# Nanobody design against glutamate 5-kinase

Target, glutamate 5-kinase from Acinetobacter sp. Ver3: MKNKIQSKLAKALDSKLIDATHPFSCTRIISSGRWNPIAGQYENQETETYTGRGILFGNYLKDLSKPSDYLVDDCKSIVLQNEVTAEPKIGDVWGTPKGDFRVINVSPDAADATWLVQIRKVTV

Starting nanobody, numbered sequentially along the chain: QVQLQESGGGLVQAGDSLRLSCTTSGSTFSYYNMGWFRQAPGEEREFGASITHDGSTNYADSVKGRFTISRDNAKNTVYLQMNSLKAEDTAVYYCAATLSARTRLLSAYVYWGQGTQVTVSS

Predicted starting complex, target first:
């Protein structure tokens, strides 16, 4: 069931949904060394990177029940679990074609085929 | 999912110009912000220049005014025009891609080329 759902959705992302499908990437900092005040960054950072794609920019406006930590401009993202090389975590920052977004919440769907991810635009 | 290939490196004399190219695979090039980084022997990789998917550019102070980054989305290619080259510009130059708006930040880049050597002799 899970693999069949994933295969069908992947085909749709390549065809019927291609205009709504967007890539995303994340670099998660695992550890950092000493702060370098000259460079304005930490030295010897250990990172984990992951990438994926999906329908990233849905909204919650028509949802009867909003997430508990909700802002009106939050996006509802649906991404395939088997196409994302690491599990998204709360606090991760996604690079997307519409800018950087912070992961607010992550839930599997009922079939455990996708993650439903609440993301919020990062303001600089 | 994104593969990057640099070209155009070589040996030149101080004051010369050199143009680097970086070709990407795939139709999704237009989503990506692109950067050029460089690494001299024994040094950490450092930011050189970046160009956003919509054309905004950023430069390290050490190359501003001498280097120009540009992109051609129809050819899936990013360019680095390097003018008035100096011996201190000698390094391996890497093309990189990110979806993040933080285009100066090394850790934001998830796809990297293999690098092309630029050597500037006096």
């Amino acid at each position: 069931m899970k693999n069949k759902i994933q295969s069908k959705l992947a085909k749709a992302l390549d065809s019927k949904l291609i205009d709504a499908t967007h890539p995303f990437s994340c670099t998660r900092i695992i550890s950092s060394g000493r702060w370098n005040p000259i460079a304005g960054q930490y030295e010897n950072q250990e990172t984990e990177t992951y990438t994926g794609r999906g329908i990233l920019f849905g909204n919650y406006l028509k949802d009867l029940s909003k997430p508990s930590d909700y802002l009106v401009d939050d996006c509802k993202s649906i991404v395939l679990q088997n196409e994302v090389t690491a599990e998204p975590k709360i606090g991760d920052v996604w690079g997307t074609p519409k800018g950087d977004f912070r992961v607010i919440n992550v839930s599997p769907d009922a079939a455990d085929a996708t993650w439903l991810v609440q993301i919020r635009k990062v303001t600089v | 999912q994104v593969q990057l290939q640099e070209s155009g490196g070589g040996l030149v004399q101080a004051g010369d110009s050199l143009r680097l190219s970086c070709t990407t695979s795939g139709s999704t090039f237009s989503y990506y912000n692109m950067g050029w980084f460089r690494q001299a022997p024994g040094e950490e990789r450092e930011f050189g220049a970046s160009i956003t998917h919509d054309g905004s550019t950023n430069y390290a102070d050490s190359v501003k005014g001498r280097f120009t980054i540009s992109r051609d989305n129809a050819k899936n290619t990013v360019y680095l025009q390097m003018n008035s080259l100096k011996a201190e510009d000698t390094a391996v130059y890497y093309c990189a891609a990110t979806l993040s708006a933080r285009t100066r930040l090394l850790s934001a880049y998830v796809y990297w080329g293999q690098g092309t050597q630029v050597t500037v002799s006096s």

All structures and outcomes here were computed, and none has been tested by experiment.

1. The variant changing Tyr111 to Arg, in CDR3, was predicted to bind the target worse than the parent sequence, here the starting nanobody. The tyrosine had rested against target Thr51, whereas the variant could not be placed reliably on the target. A flexible, charged side chain was probably a poor substitute for the ring.

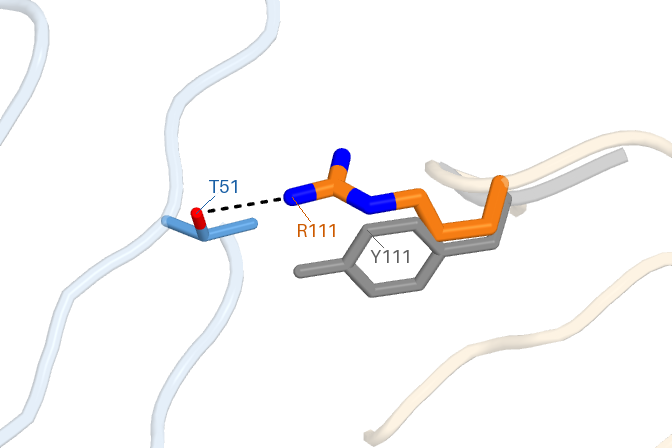
Tyr111 to Arg beside target Thr51, with the old side chain gray, the new one orange and the target blue. These views use one predicted model apiece and draw its polar contacts as dashes; the text counts only contacts that most of the models share.

2. With Tyr31 to Asp in CDR1 and Asn58 to Asp in CDR2, predicted binding was worse. Tyr31 had lain against target His22, Pro23 and Pro97, while Asn58 had no consistent partner. No dependable complex emerged. A carboxylate may suit the nonpolar prolines poorly, though the two changes were not separated.

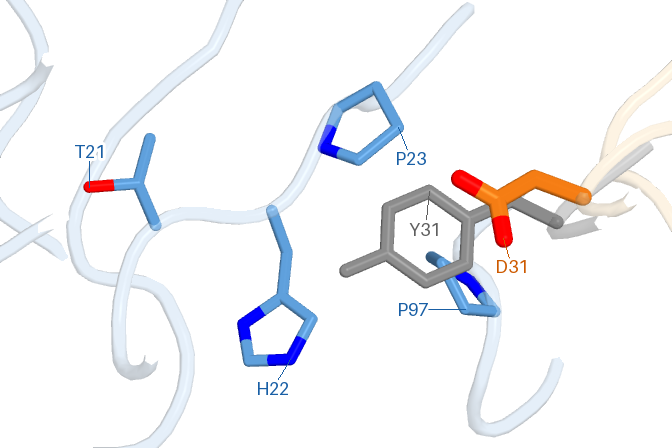
Tyr31 to Asp, with target Thr21, His22, Pro23 and Pro97.

3. Following Tyr31 to Asn alone, the target was expected to be bound less well than by the parent sequence. Without the ring against target His22, Pro23 and Pro97, the binding arrangement was again uncertain. Asparagine is neutral, which suggested that losing the aromatic surface was costly even without added charge.

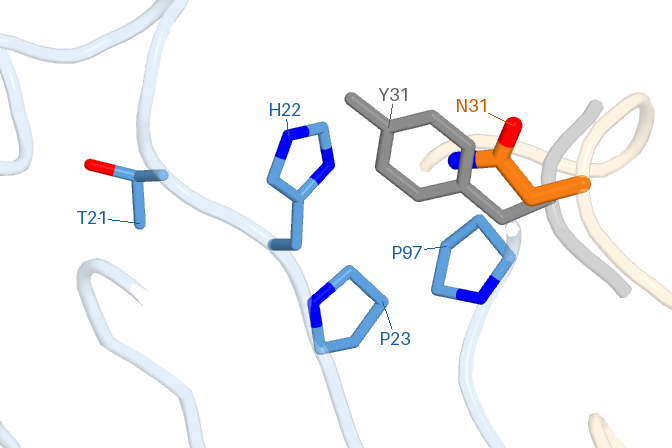
Tyr31 to Asn, with target Thr21, His22, Pro23 and Pro97.

4. The Ser107 to Val variant, in CDR3, was a better predicted binder and became the parent sequence. Valine kept the backbone hydrogen bond to target Thr27 and added packing against target Ile29, Gln45 and Thr47. Its branched, nonpolar side chain probably covered a surface that serine was too small to reach.

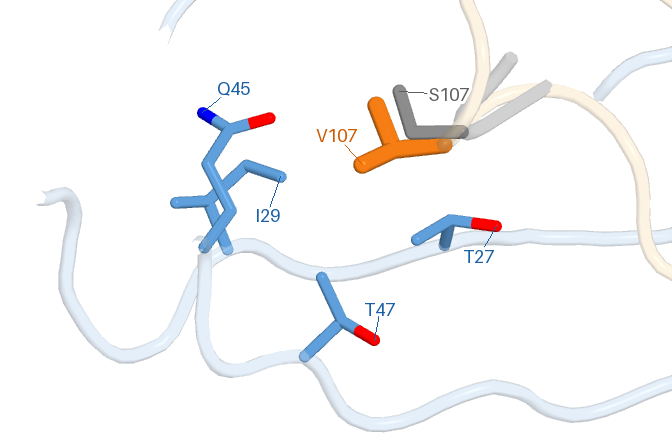
Ser107 to Val, with target Thr27, Ile29, Gln45 and Thr47.

5. Under Tyr111 to Phe, modelled binding was essentially unaffected, and the change was not kept. Tyrosine only grazed target Thr51 in the parent sequence, while phenylalanine settled against it. The hydroxyl therefore seemed dispensable as long as a ring remained.

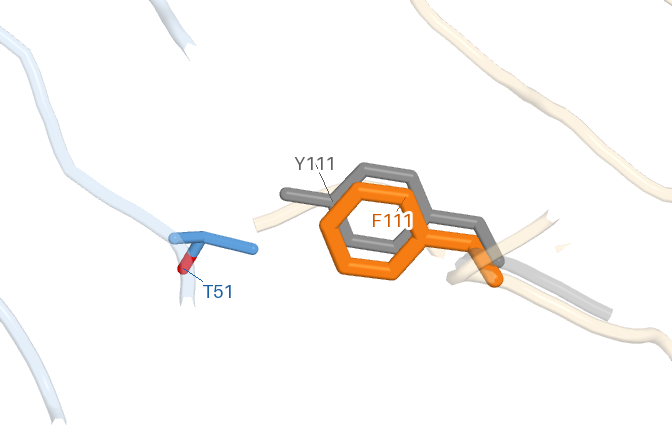
Tyr111 to Phe, with target Thr51.

6. After Leu105 to Ser and Tyr111 to Asn, both in CDR3, the target was expected to be bound far worse. The leucine had leaned on target Gln41 and the tyrosine had brushed target Thr51; the variant had no convincing placement. Replacing two bulky residues with small polar ones may have removed too much packing surface, but neither could be blamed alone.

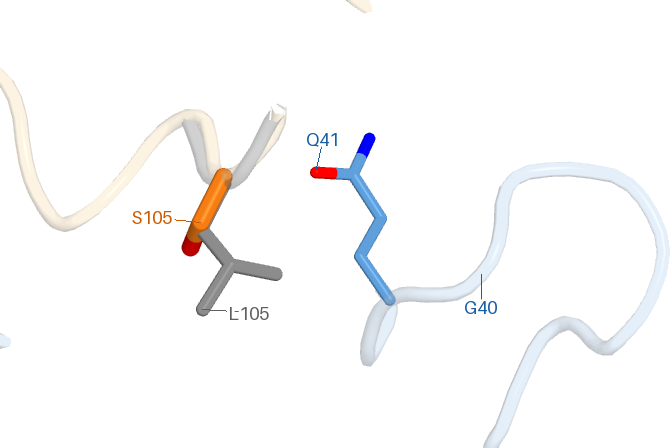
Leu105 to Ser, with target Gly40 and Gln41.

7. The Tyr31 to Ala variant was a worse predicted binder than the parent sequence. Tyrosine had covered target Pro23 and Pro97, whereas alanine scarcely reached Pro97. Binder Tyr111 gained packing against target Thr51 without making up the loss. Like the polar replacements, alanine pointed to a need for a broad ring at position 31.

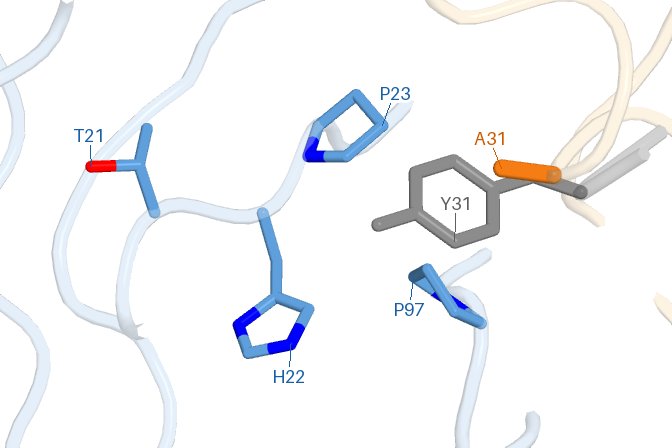
Tyr31 to Ala, with target Thr21, His22, Pro23 and Pro97.

8. With Leu99 to Ala in CDR3, computed binding was far worse. Leucine had nestled among target Pro23, Phe24, Gly95, Thr96 and Pro97, bridging two stretches of the chain. Trimming it to a methyl group left no reliable complex, suggesting that it served as a hydrophobic anchor.

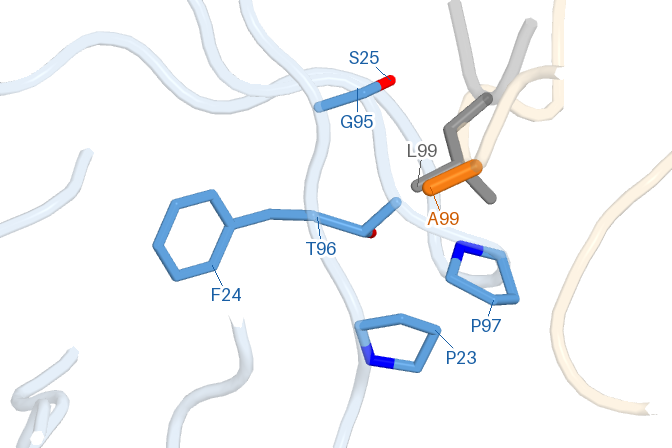
Leu99 to Ala, with target Pro23, Phe24, Ser25, Gly95, Thr96 and Pro97.

9. Following Leu106 to Pro in CDR3, the target was predicted to be bound less well. Leucine's backbone hydrogen bond to target Gln41 gave way to a faint contact. Binder Arg45 picked up a backbone hydrogen bond to that glutamine, but binder Val107 lost its packing against target Ile29. Proline lacks an amide hydrogen and restricts the backbone, either of which could have disturbed the loop.

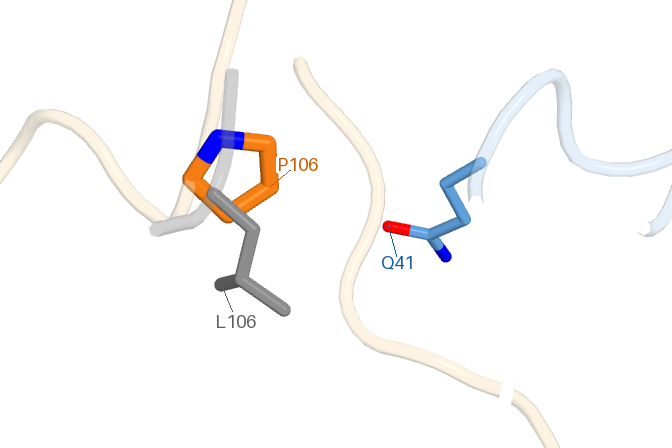
Leu106 to Pro, with target Gln41.

10. The variant combining Thr28 to Arg and Tyr31 to Phe, both in CDR1, was a better predicted binder and became the parent sequence. Threonine had made no lasting contact, whereas the longer arginine hydrogen-bonded to the backbone of target Thr21. Phenylalanine kept the packing against target Pro23 and Pro97 and added His22. Either change, or both, could have supplied the gain.

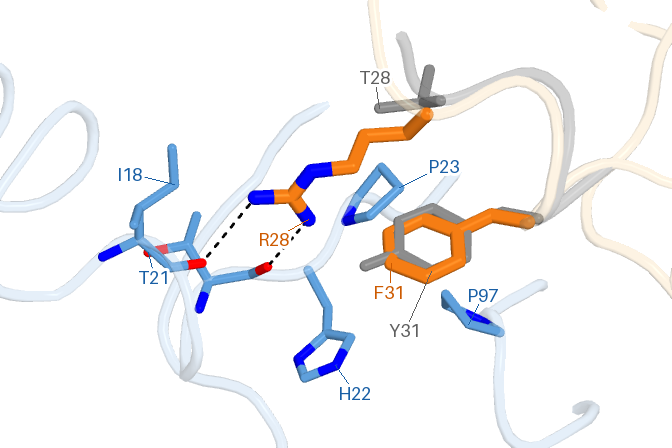
Thr28 to Arg and Tyr31 to Phe, with target Ile18, Thr21, His22, Pro23 and Pro97.

11. Under Phe31 to Tyr, together with Arg102 to Val in CDR3, modelled binding was worse. Both rings met target His22, Pro23 and Pro97, and both residues at binder position 102 only skimmed target Asp100, so the contacts did not explain the result. The restored hydroxyl or the loss of positive charge near the aspartate may have mattered.

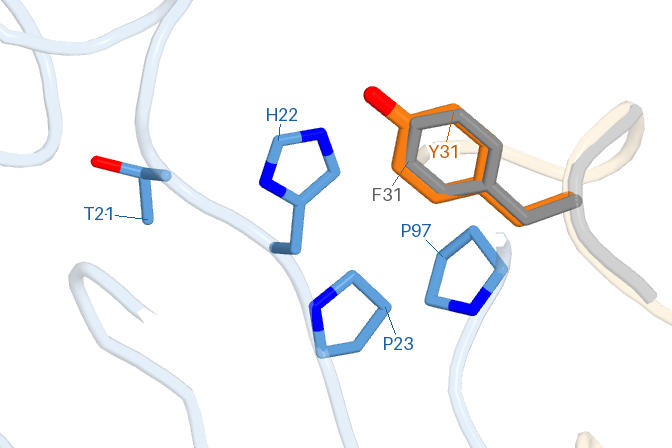
Phe31 to Tyr, with target Thr21, His22, Pro23 and Pro97.

12. After Ala108 to Tyr in CDR3, the target was expected to be bound far better, and the change was carried forward. Alanine had hardly reached target Thr27, while tyrosine lay against it. Binder His53 gained a hydrogen bond to the backbone of target Pro97, although binder Ser100 lost its hydrogen bond to target Asp100 and binder Val110 its packing against target Ser25. The broad ring and the accompanying adjustment apparently outweighed those losses.

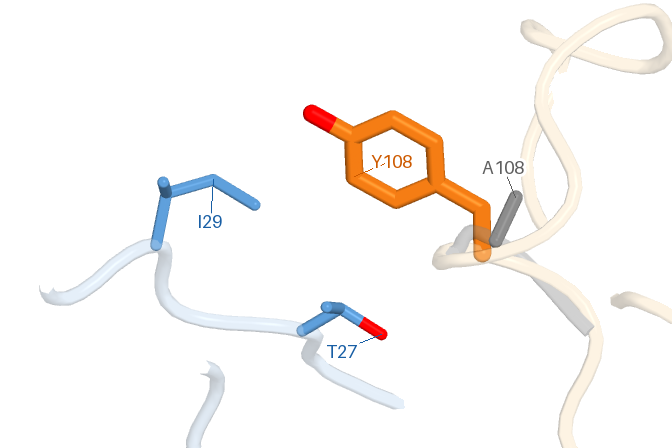
Ala108 to Tyr, with target Thr27 and Ile29.

13. The variant with Tyr32 to Gly in CDR1 and Val107 to Thr in CDR3 was a far worse predicted binder. Tyr32 had lightly touched target Pro23, while Val107 had packed against target Thr27, Gln45 and Thr47, with a backbone hydrogen bond to Thr27. The variant's position on the target was uncertain. Glycine may have loosened CDR1, or threonine may have put a hydroxyl where a methyl fitted better.

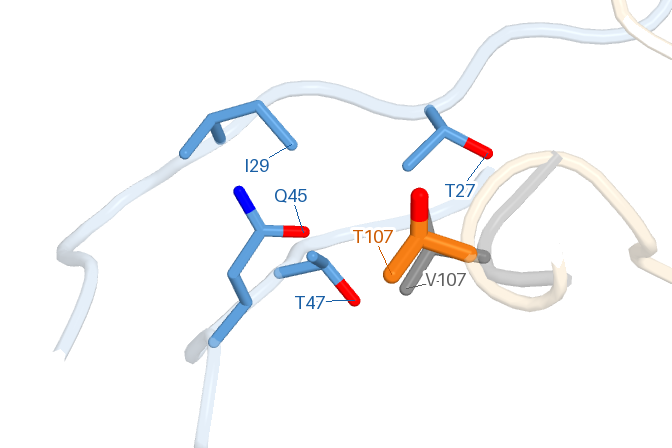
Val107 to Thr, with target Thr27, Ile29, Gln45 and Thr47.

14. With Leu105 to Thr, computed binding was about the same, and the parent sequence was retained. Leucine had been in marginal contact with target Gly40 and Gln41, and threonine just reached Gln41. In this background, leucine's bulk seemed to contribute little.

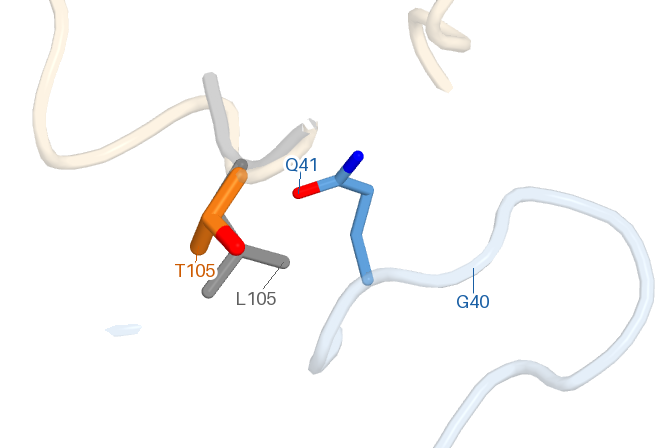
Leu105 to Thr, with target Gly40 and Gln41.

15. Following Ser100 to Gly and Leu105 to Arg in CDR3, the target was predicted to be bound better, and both changes were kept. Serine had grazed target Gly95 and Asp100; glycine formed a backbone-to-backbone hydrogen bond with target Thr96, perhaps by allowing a closer approach. Arginine exchanged leucine's slight contacts with target Gly40 and Gln41 for packing against target Trp35, whose ring can favor a cation. Binder Tyr32 also gained packing against target Pro23, and binder Arg102 against target Val93 and Asp100. Neither change could be credited alone.

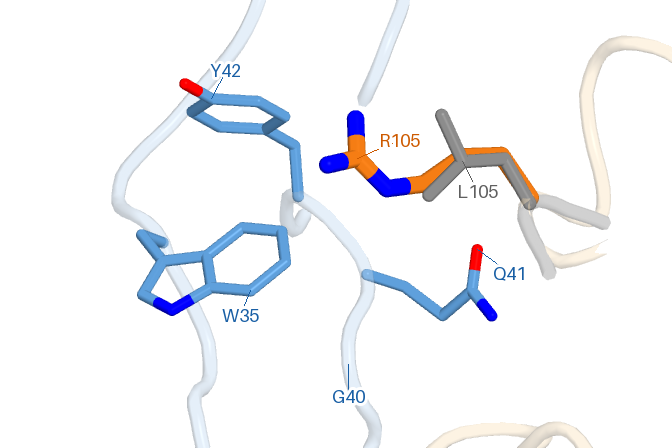
Leu105 to Arg, with target Trp35, Gly40, Gln41 and Tyr42.

16. The Tyr108 to Gln variant was a far worse predicted binder than the parent sequence. Glutamine scarcely met target Thr27, where the ring had rested. Binder His53 and Gly100 lost their hydrogen bonds to the target backbone, and binder Arg102 its packing against target Val93. Binder Leu99 gained packing and a backbone hydrogen bond with target Ser25, but these did not compensate. As the comparison with alanine had suggested, the ring probably helped seat the wider interface.

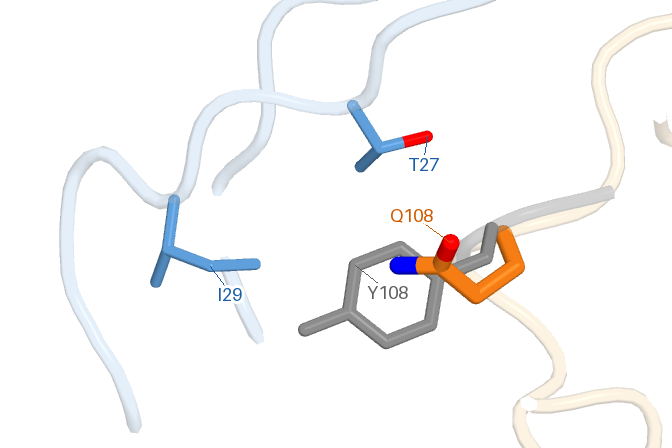
Tyr108 to Gln, with target Thr27 and Ile29.

The best design was variant 15, which had a confidently modelled interface and was predicted to bind far better than the starting nanobody. It carried Thr28 to Arg, Tyr31 to Phe, Ser100 to Gly, Leu105 to Arg, Ser107 to Val and Ala108 to Tyr.

Final sequence: QVQLQESGGGLVQAGDSLRLSCTTSGSRFSFYNMGWFRQAPGEEREFGASITHDGSTNYADSVKGRFTISRDNAKNTVYLQMNSLKAEDTAVYYCAATLGARTRRLVYYVYWGQGTQVTVSS

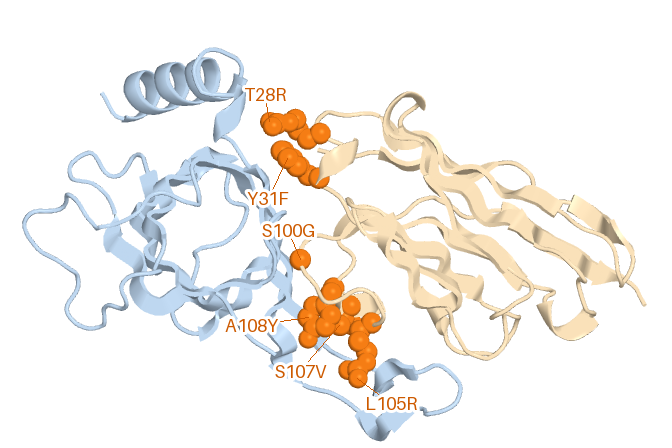
The whole final complex, with the target pale blue, the binder pale orange and side chains that differ from the start as orange spheres.

The predictions favored an interface carried mainly by CDR3: a bulky aliphatic Leu99 between target Pro23 and Pro97, a nonpolar Val107 against target Thr27, Gln45 and Thr47, and an aromatic Tyr108 over target Thr27. They also favored rings at binder position 31, against the two prolines, and at position 111, where tyrosine and phenylalanine served about equally. Binder Arg28 reaching the target backbone, Gly100 beside target Thr96 and Arg105 on target Trp35 were supported only by paired changes, as was keeping Arg102, which finally formed a salt bridge with target Asp100. The predictions disfavored shrinking binder Leu99, placing proline at 106, returning to serine at 107, and replacing the rings at 31, 108 or 111 with the non-aromatic side chains tried there.